Tuning a helical minibinder against a pullulanase

The target is a pullulanase from Lacimicrobium, or possibly one domain of it. The binding site is mostly loops, with a little strand, and mixes aromatic and acidic side chains. The binder is a helical protein of 66 residues.

Target sequence: MKNLFRKTSQLLLLLSVAACSSLPQVITPVSPPDELYLRGVFNWWEAEESFRLYKLSDRLYTAETELIADGQPYDFRIADADWSKGANCGYQDKEADEVIRLNRSVNADCSSINNNFKFTPRETGIYQFFIDFNDVQSPTVKIRRKK

Starting binder: MTAYEKLEKAKNELLEAPREFDREMKKLMEKHPDKLEELKEIADETHPVMRRILYAMEDAMEVLAA

This is the structural model for those sequences.
């Protein structure tokens, strides 16, 4: 019988590490997330490589997609493949930020759920989406028509 | 299950069909670049219809949750 493997010492060590866990303080990211996708009704909420945002400048990321103007909104988020906290971005304030108008920035919250953005294109075409982490704790989102 | 929960389950299961449709259309467009415009037209006709269905389910769920 070999219960000798110092299970008690290992257990105490694990408990002390667990006691250092800080709860539930918002983990504020110090840098932008490395992996972000456009995820929305336009691609059925998938994390697809062709919808991955790419870096335009230091804290500015972008991707583009065609949207079809049929009078219905597109619900979407900017998120990683796992919907990770800190990398799962929707609107910050429902009244101010949920409905995006072309060429107008809105504030994002990357640590909440049930806060999808909505955008209704007026013309069918290619739209460019931006997320700007100039303030990593309060990023902004904007949509432009690329034509 | 409540009506809300049944609609939510059906909506989540529905998403698999347009995802697979898009993957197959992408393969067809790569295989047949000479038919790209025709294939894209079919995809563009399908997407608004599937989006309307999805949102109709969500609208019904919102009414049930009120």

The target's loops contribute Val41, Phe42, Trp44, Trp45, Glu46, Ile68, Asp70, Gln72 and Pro73, and its strands add Glu66, Tyr74 and Asp75. Each candidate is built on the current lead, initially the starting binder, and compared with it. The structures and binding effects, however plausible, are computed predictions and have not been measured.

The first candidate is L15Y/P48R/Y55K. On the binder's first helix, Leu15 touches target Trp44 and Trp45. On the second, Pro48 meets target Ile68 and Asp70, while Tyr55 lies against Val41, Pro73 and Asp75, hydrogen bonding to the latter two's backbone. How does the candidate compare?

Result: It is predicted to underperform badly, with no reliable placement on the target. Putting charges at two packing positions may be responsible, but the three mutations cannot be separated.

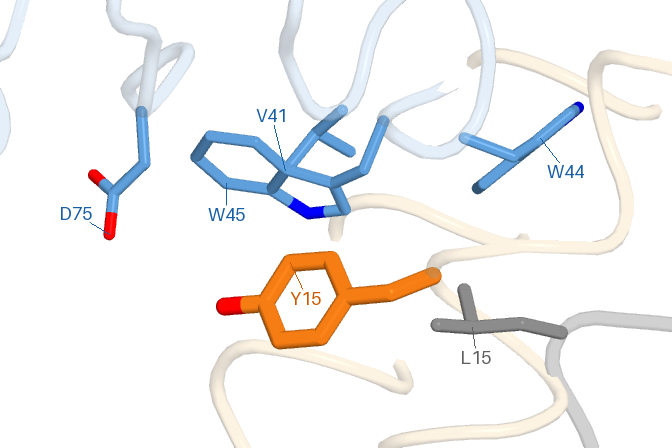
L15Y overlaid on the earlier pose near target Trp44 and Trp45, with the old side chain gray, the new one orange and target residues blue. Each close-up shows one of several predicted models, with close polar atoms joined by dashes; a bond that most other predictions lack is treated as absent in the text.

Y55R alone swaps the binder's ring beside target Val41, Pro73 and Asp75 for a flexible, positive chain. Is weaker binding predicted?

Result: Yes, far weaker binding is predicted, and the binder finds no convincing position. This starting design seems to depend on the tyrosine's packing and backbone hydrogen bonds.

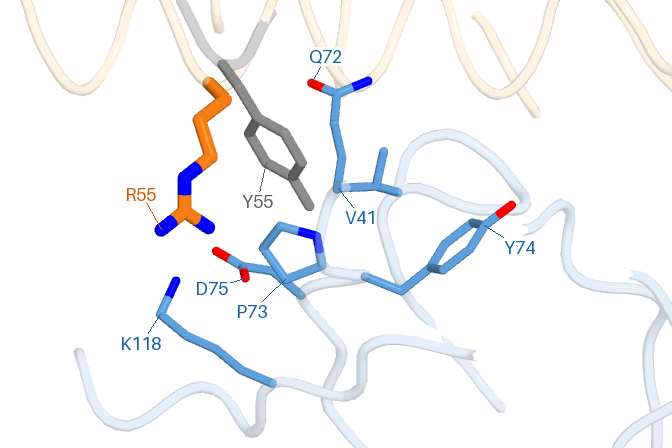
Y55R overlaid on the earlier pose near target Val41, Pro73 and Asp75.

D22T changes a first-helix aspartate that hydrogen bonds to target Trp44. Does it improve the binder?

Result: It appears not; predicted binding worsens sharply and the placement becomes uncertain. Aspartate is a good acceptor for a tryptophan's ring NH, and threonine may not reach it.

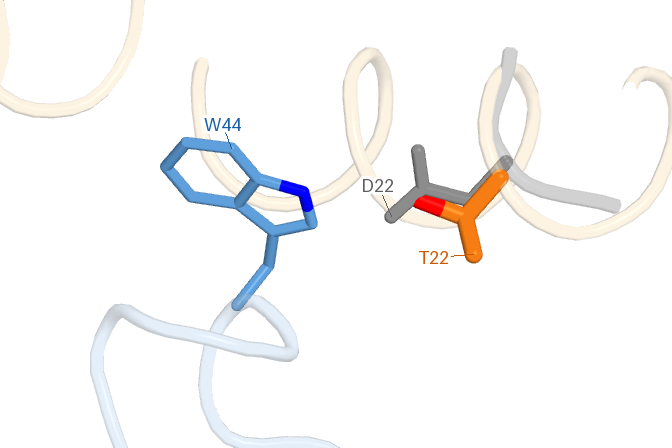
D22T overlaid on the earlier pose beside target Trp44.

P18A replaces a proline that rests against target Trp44 from within the first helix. Is the predicted effect enhancing, neutral or detrimental?

Result: Enhancing, and this becomes the current lead. Alanine still touches Trp44, so the contacts don't explain the gain. It probably suits the helix better, since proline cannot donate a backbone hydrogen bond.

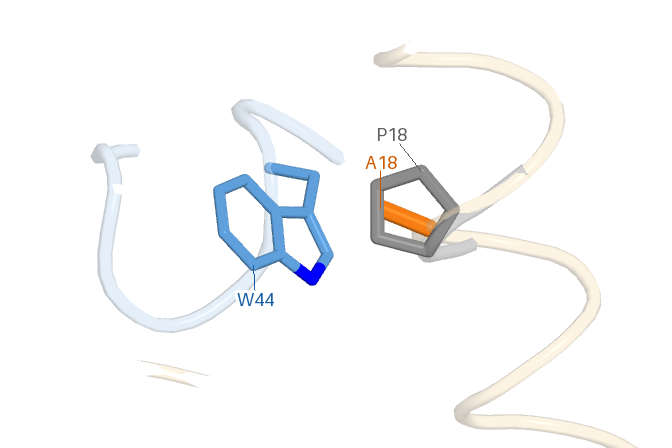
P18A beside target Trp44.

P48I/M57L alters the second helix. Pro48 touches target Ile68 and Asp70, with a backbone hydrogen bond to Gln72, while Met57 has no lasting target contact. Is this version predicted to be a better binder?

Result: Yes, it is predicted to be better, and both mutations carry forward. Ile48 keeps the proline's contacts, and Leu57 stays off the interface. The binder's Arg51 gains packing against target Trp44 and Gln72 and a hydrogen bond to the Gln72 backbone. Removing another proline may help the helix settle, though neither mutation is tested alone.

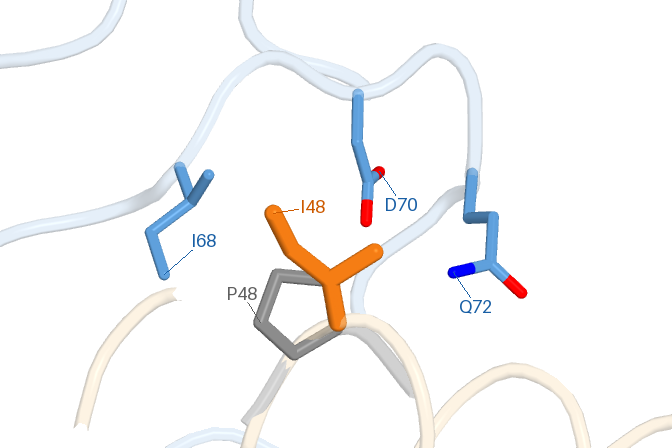
P48I near target Ile68, Asp70 and Gln72.

A18G/R19M changes first-helix neighbors. Ala18 touches target Trp44, while Arg19 lies against Trp44 and Glu46 and hydrogen bonds to the Trp44 backbone. How does it measure up to the current lead?

Result: It is predicted to underperform. Met19 keeps the packing without the hydrogen bond. Gly18 makes a backbone hydrogen bond to Trp44 and binder Leu15 picks up Trp45, but binder Arg51 and Leu54 lose touch with Trp44. The grip on that ring likely loosens.

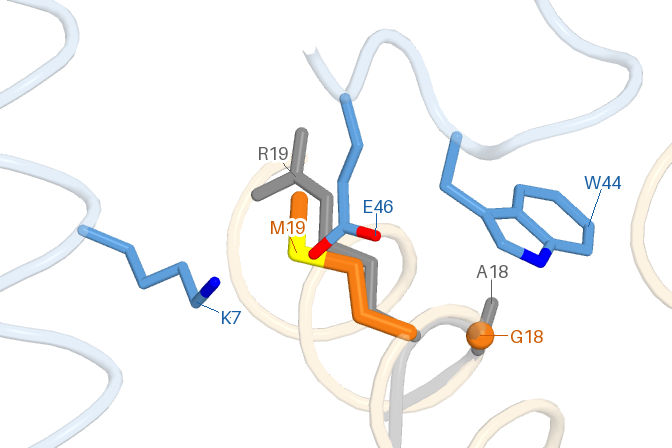
A18G/R19M near target Trp44 and Glu46, with the old binder overlaid on the new pose.

H47W/L54M changes two second-helix residues that touch target Trp44, with Leu54 also meeting Val41. Is it expected to bind less well?

Result: Yes, weaker binding is expected. Trp47 reaches target Val41, Phe42, Trp44, Ile68 and Tyr74 and hydrogen bonds to the Val41 backbone, and binder Lys26 gains a salt bridge to target Glu48. However, Met54 gives up Val41, binder Asp22 loses its bond to Trp44, and binder Ile48 loses Asp70 and Gln72. The bulky ring may displace more useful contacts than it adds.

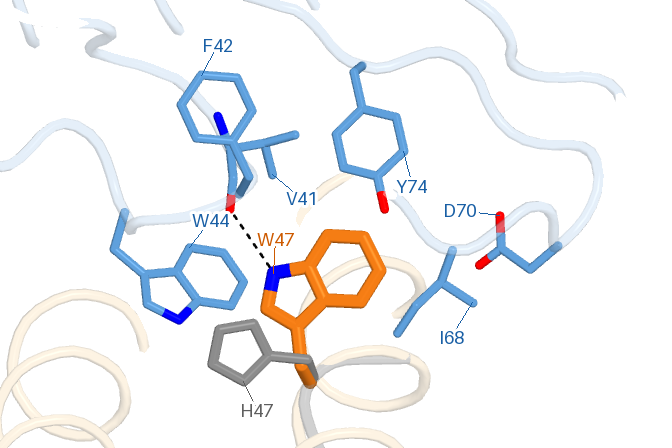
H47W near target Val41, Phe42, Trp44 and Tyr74, with the old binder overlaid on the new pose.

D44Y/R52E also sits on the second helix. The binder's Asp44 touches target Ile68 and lies near the like-charged Glu66, while Arg52 makes a backbone hydrogen bond to Gln72. Is the binder improved?

Result: It appears not; modelled binding worsens. Tyr44 hydrogen bonds to Glu66 and still touches Ile68, Glu52 keeps the backbone bond, and binder Lys26 pairs with target Glu48. But binder Lys40 loses its salt bridge to Glu66, and Tyr55 slips off target Pro73. Those losses, or the new acid facing an acidic site, may outweigh the gains.

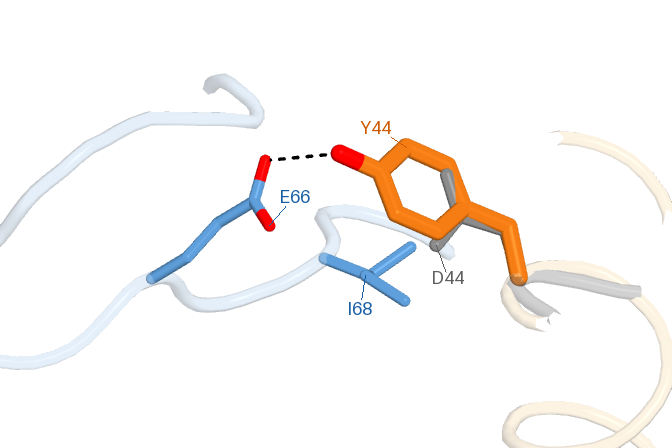
D44Y near target Glu66 and Ile68, with the old binder overlaid on the new pose.

A18E/R51Q changes Ala18, beside target Trp44, and the well-connected Arg51. This second-helix arginine touches target Val41, Trp44, Gln72 and Tyr74, forms a salt bridge with Asp70, and hydrogen bonds to Tyr74 and the backbone of Gln72 and Pro73. Is the expected effect helpful, neutral or harmful?

Result: Very harmful, by prediction, and the binder shifts position. Glu18 now meets target Arg39 and Trp83, and Gln51 meets Trp83, Asn88 and Ile113. Shorter and uncharged, glutamine probably cannot hold the arginine's network, though Glu18 may share the blame.

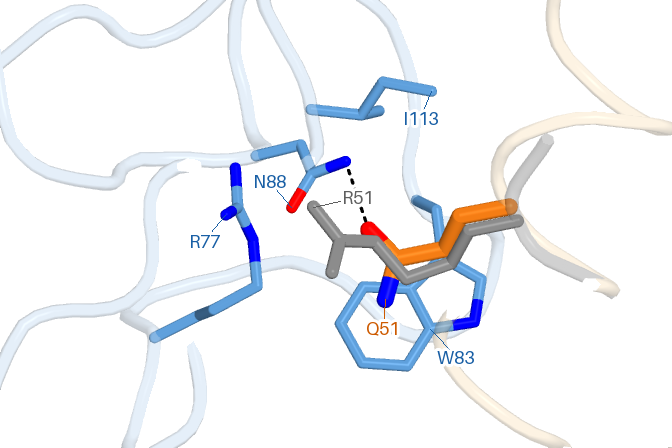
R51Q near target Trp83, Asn88 and Ile113, with the old binder overlaid on the new pose.

R19L/R51L replaces Arg19, which lies along target Trp44 and Glu46, and Arg51, which bonds to Asp70 and its neighbors. Is it predicted to bind better than the current lead?

Result: No, it is predicted to be a poorer binder. It also moves, with Leu19 against target Asp82 and Leu51 against Trp83 and Ile113. Leucine makes no side-chain hydrogen bonds, which may be what fixes the original position.

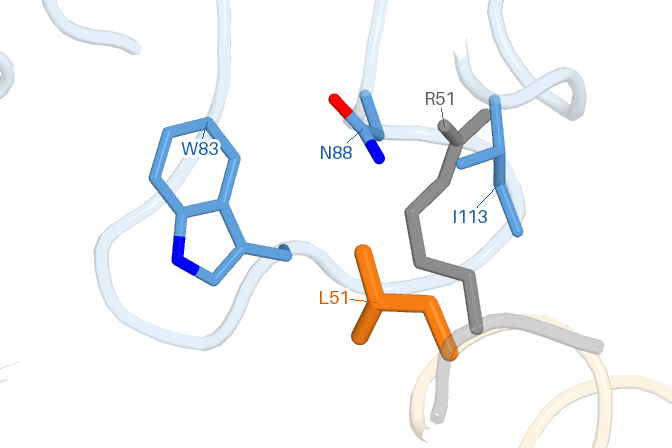
R51L near target Trp83 and Ile113, with the old binder overlaid on the new pose.

R19M/M50S/Y55R changes Arg19 and the second helix's Met50, both touching target Trp44, plus Tyr55, which lies along Val41, Gln72, Pro73 and Asp75. How does this combination fare?

Result: It is predicted to underperform, in a different pose. Met19 moves to target Arg77, Trp83 and Ile113, Ser50 makes no lasting contact, and Arg55 lands on Trp44. Changing two of the tryptophan's partners at once may let the binder slide.

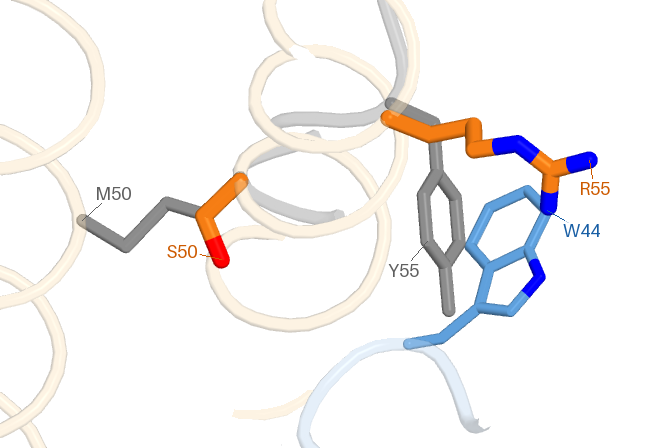
M50S/Y55R near target Trp44, with the old binder overlaid on the new pose.

A43S/M50L/R52K lies along the second helix. Ala43 has no regular target partner, Met50 touches target Trp44, and Arg52 makes a backbone hydrogen bond to Gln72. Is weaker binding expected?

Result: No, better binding is predicted, and all three mutations enter the current lead. Ser43 stays off the target, Leu50 keeps the Trp44 contact, and Lys52 rests against Gln72. The less flexible leucine may fit the ring better, but the contacts change little and the credit cannot be assigned.

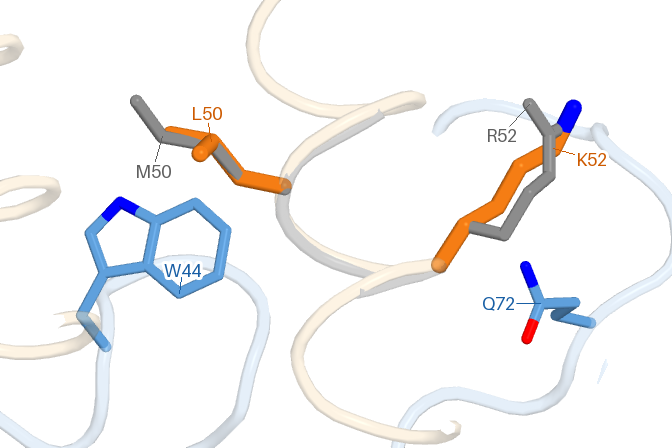
M50L/R52K near target Trp44 and Gln72.

H47Y/L50F puts larger aromatics at two binder positions that touch target Trp44. Is this an improvement?

Result: It appears not; predicted binding falls steeply. Tyr47 makes the same broad contacts as Trp47 did, Phe50 touches Trp44, and binder Lys26 pairs with target Glu48. The contacts don't explain the drop, although crowding is plausible, since both candidates that enlarge position 47 fare poorly.

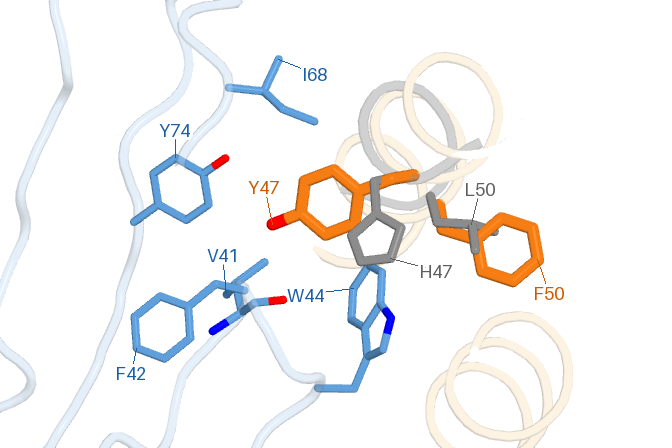
H47Y/L50F near target Val41, Phe42, Trp44 and Tyr74.

P33G changes a proline in the binder's connecting loop, with no lasting target contact. Is the predicted effect enhancing, neutral or detrimental?

Result: Roughly neutral, so the current lead stays. Glycine also stays clear of the target, and the loop apparently tolerates the flexibility.

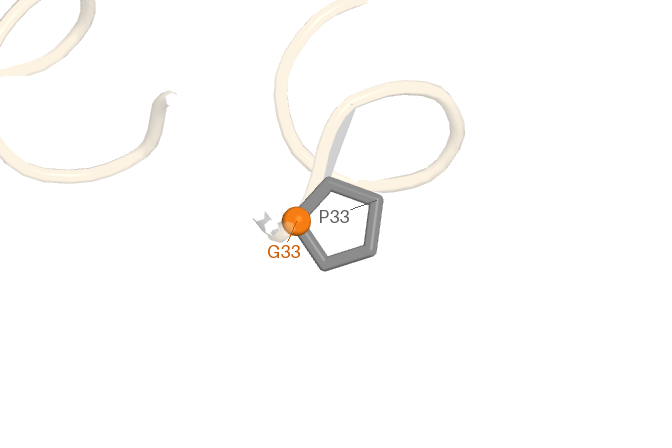
P33G, with no target residue close enough to be drawn.

R51L/E58R replaces Arg51, with its network around target Asp70 and Tyr74, and the second helix's Glu58, which sits near the like-charged target Asp75. Is this expected to be the better binder?

Result: No, it is predicted to be far poorer, with no dependable placement. Any benefit of reversing the charge at 58 is probably swamped by losing Arg51.

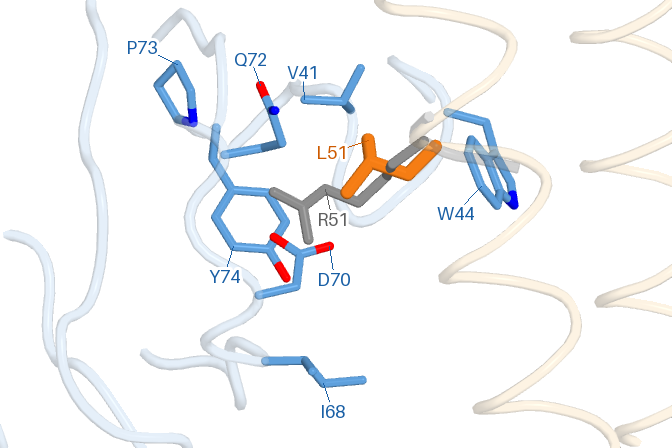
R51L near target Trp44, Asp70, Gln72 and Tyr74.

L7V/L14F/Y55R changes two first-helix leucines that stay off the interface, along with Tyr55, which touches target Val41, Pro73 and Asp75. How does it compare with the current lead?

Result: It is predicted to roughly match it and is not kept. Val7 and Phe14 make no lasting target contact. Arg55 keeps only Pro73, and binder Arg51 loses its bond to that residue's backbone. Either the other mutations compensate, or this lead needs Tyr55 less than the starting binder does.

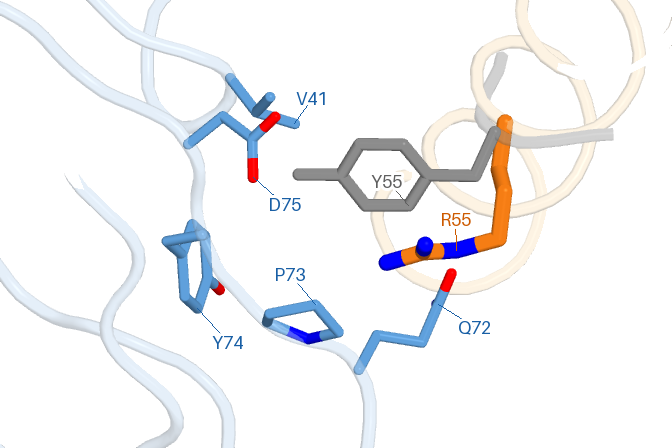
Y55R near target Val41, Pro73 and Asp75.

Y55S removes the binder's ring from beside target Val41, Pro73 and Asp75, along with its hydrogen bonds. Is the predicted binding any weaker?

Result: No, comparable binding is expected, and the lead is unchanged. Serine only grazes target Gln72, so the rest of the interface now seems able to hold without the tyrosine.

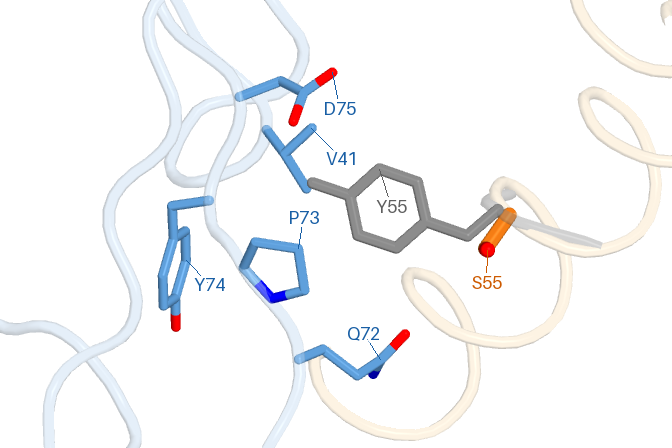
Y55S near target Gln72, Pro73 and Asp75.

R19I/D44L puts hydrophobic side chains in place of Arg19, beside target Trp44 and Glu46, and Asp44, beside target Ile68 and Glu66. Does that improve the binder?

Result: It appears not; computed binding is much worse. Both new residues keep the old packing, but the hydrogen bond to the Trp44 backbone goes, as does the salt bridge from binder Lys40 to Glu66. That bridge also vanishes with Tyr44, suggesting that Asp44 helps position the lysine.

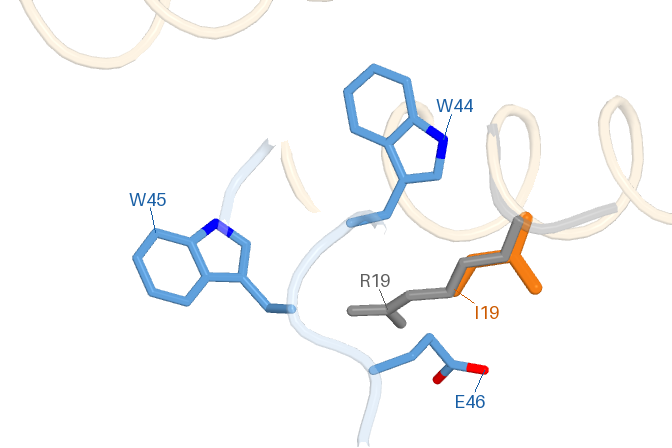
R19I near target Trp44, Trp45 and Glu46.

Y55R alone, now on the current lead, again replaces the tyrosine that meets target Val41, Pro73 and Asp75. Is its predicted effect enhancing, neutral or detrimental?

Result: About neutral, so Tyr55 stays. Arg55 touches only Pro73, and binder Arg51 loses its bond to the Pro73 backbone. The same mutation is predicted to cripple the starting design, so the intervening changes seem to have made the interface more forgiving.

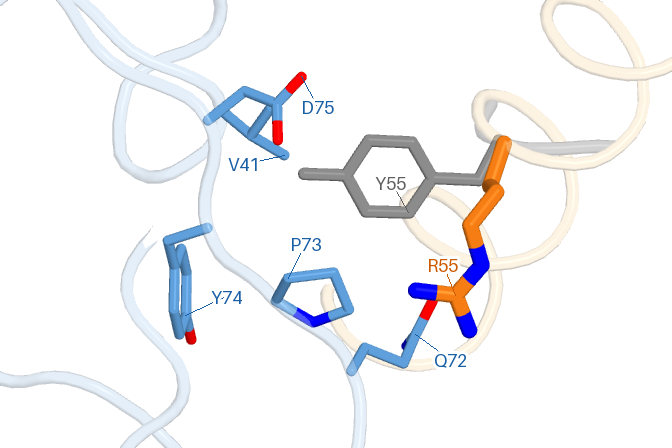
Y55R beside target Val41, Gln72, Pro73 and Asp75.

The best design carries P18A/A43S/P48I/M50L/R52K/M57L. It is predicted to bind far better than the starting binder, with a confidently modelled interface.

Final binder: MTAYEKLEKAKNELLEAAREFDREMKKLMEKHPDKLEELKEISDETHIVLRKILYALEDAMEVLAA

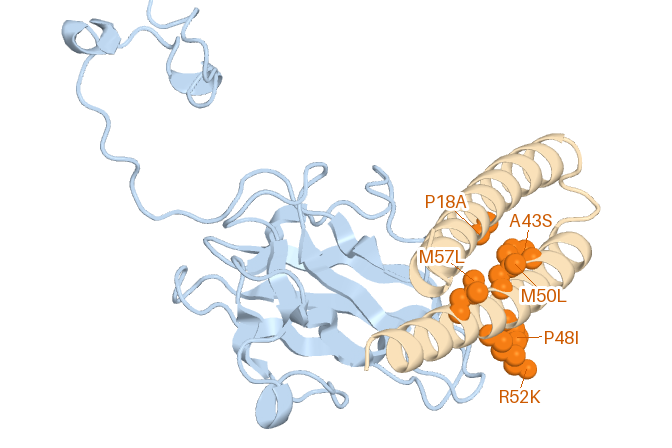
The final complex, with the target pale blue, the binder pale orange and side chains that differ from the start as orange spheres.

The predictions favor a binder that surrounds target Trp44 with modestly sized side chains: Leu15, Ala18, His47, Leu50 and Leu54. They also favor a hydrogen-bond acceptor at 22 for that tryptophan, and Arg19 to bond with its backbone. Beside it, Arg51 appears to anchor the binder to target Asp70 and the stretch from Gln72 to Tyr74. Every candidate replacing either arginine fares worse, though always alongside other mutations. At the edges, binder Arg23 and Lys40 pair with target Glu46 and Glu66, and Ile48 offers a hydrophobic surface to target Ile68.

The predictions argue against prolines in the contacting helices, large aromatics at 47, and trading polar anchors for hydrophobic ones. Binder Asp44 seems worth keeping despite the nearby acid. Tyr55 matters in the starting design, but once the rest is improved, that position accepts serine or arginine at little predicted cost.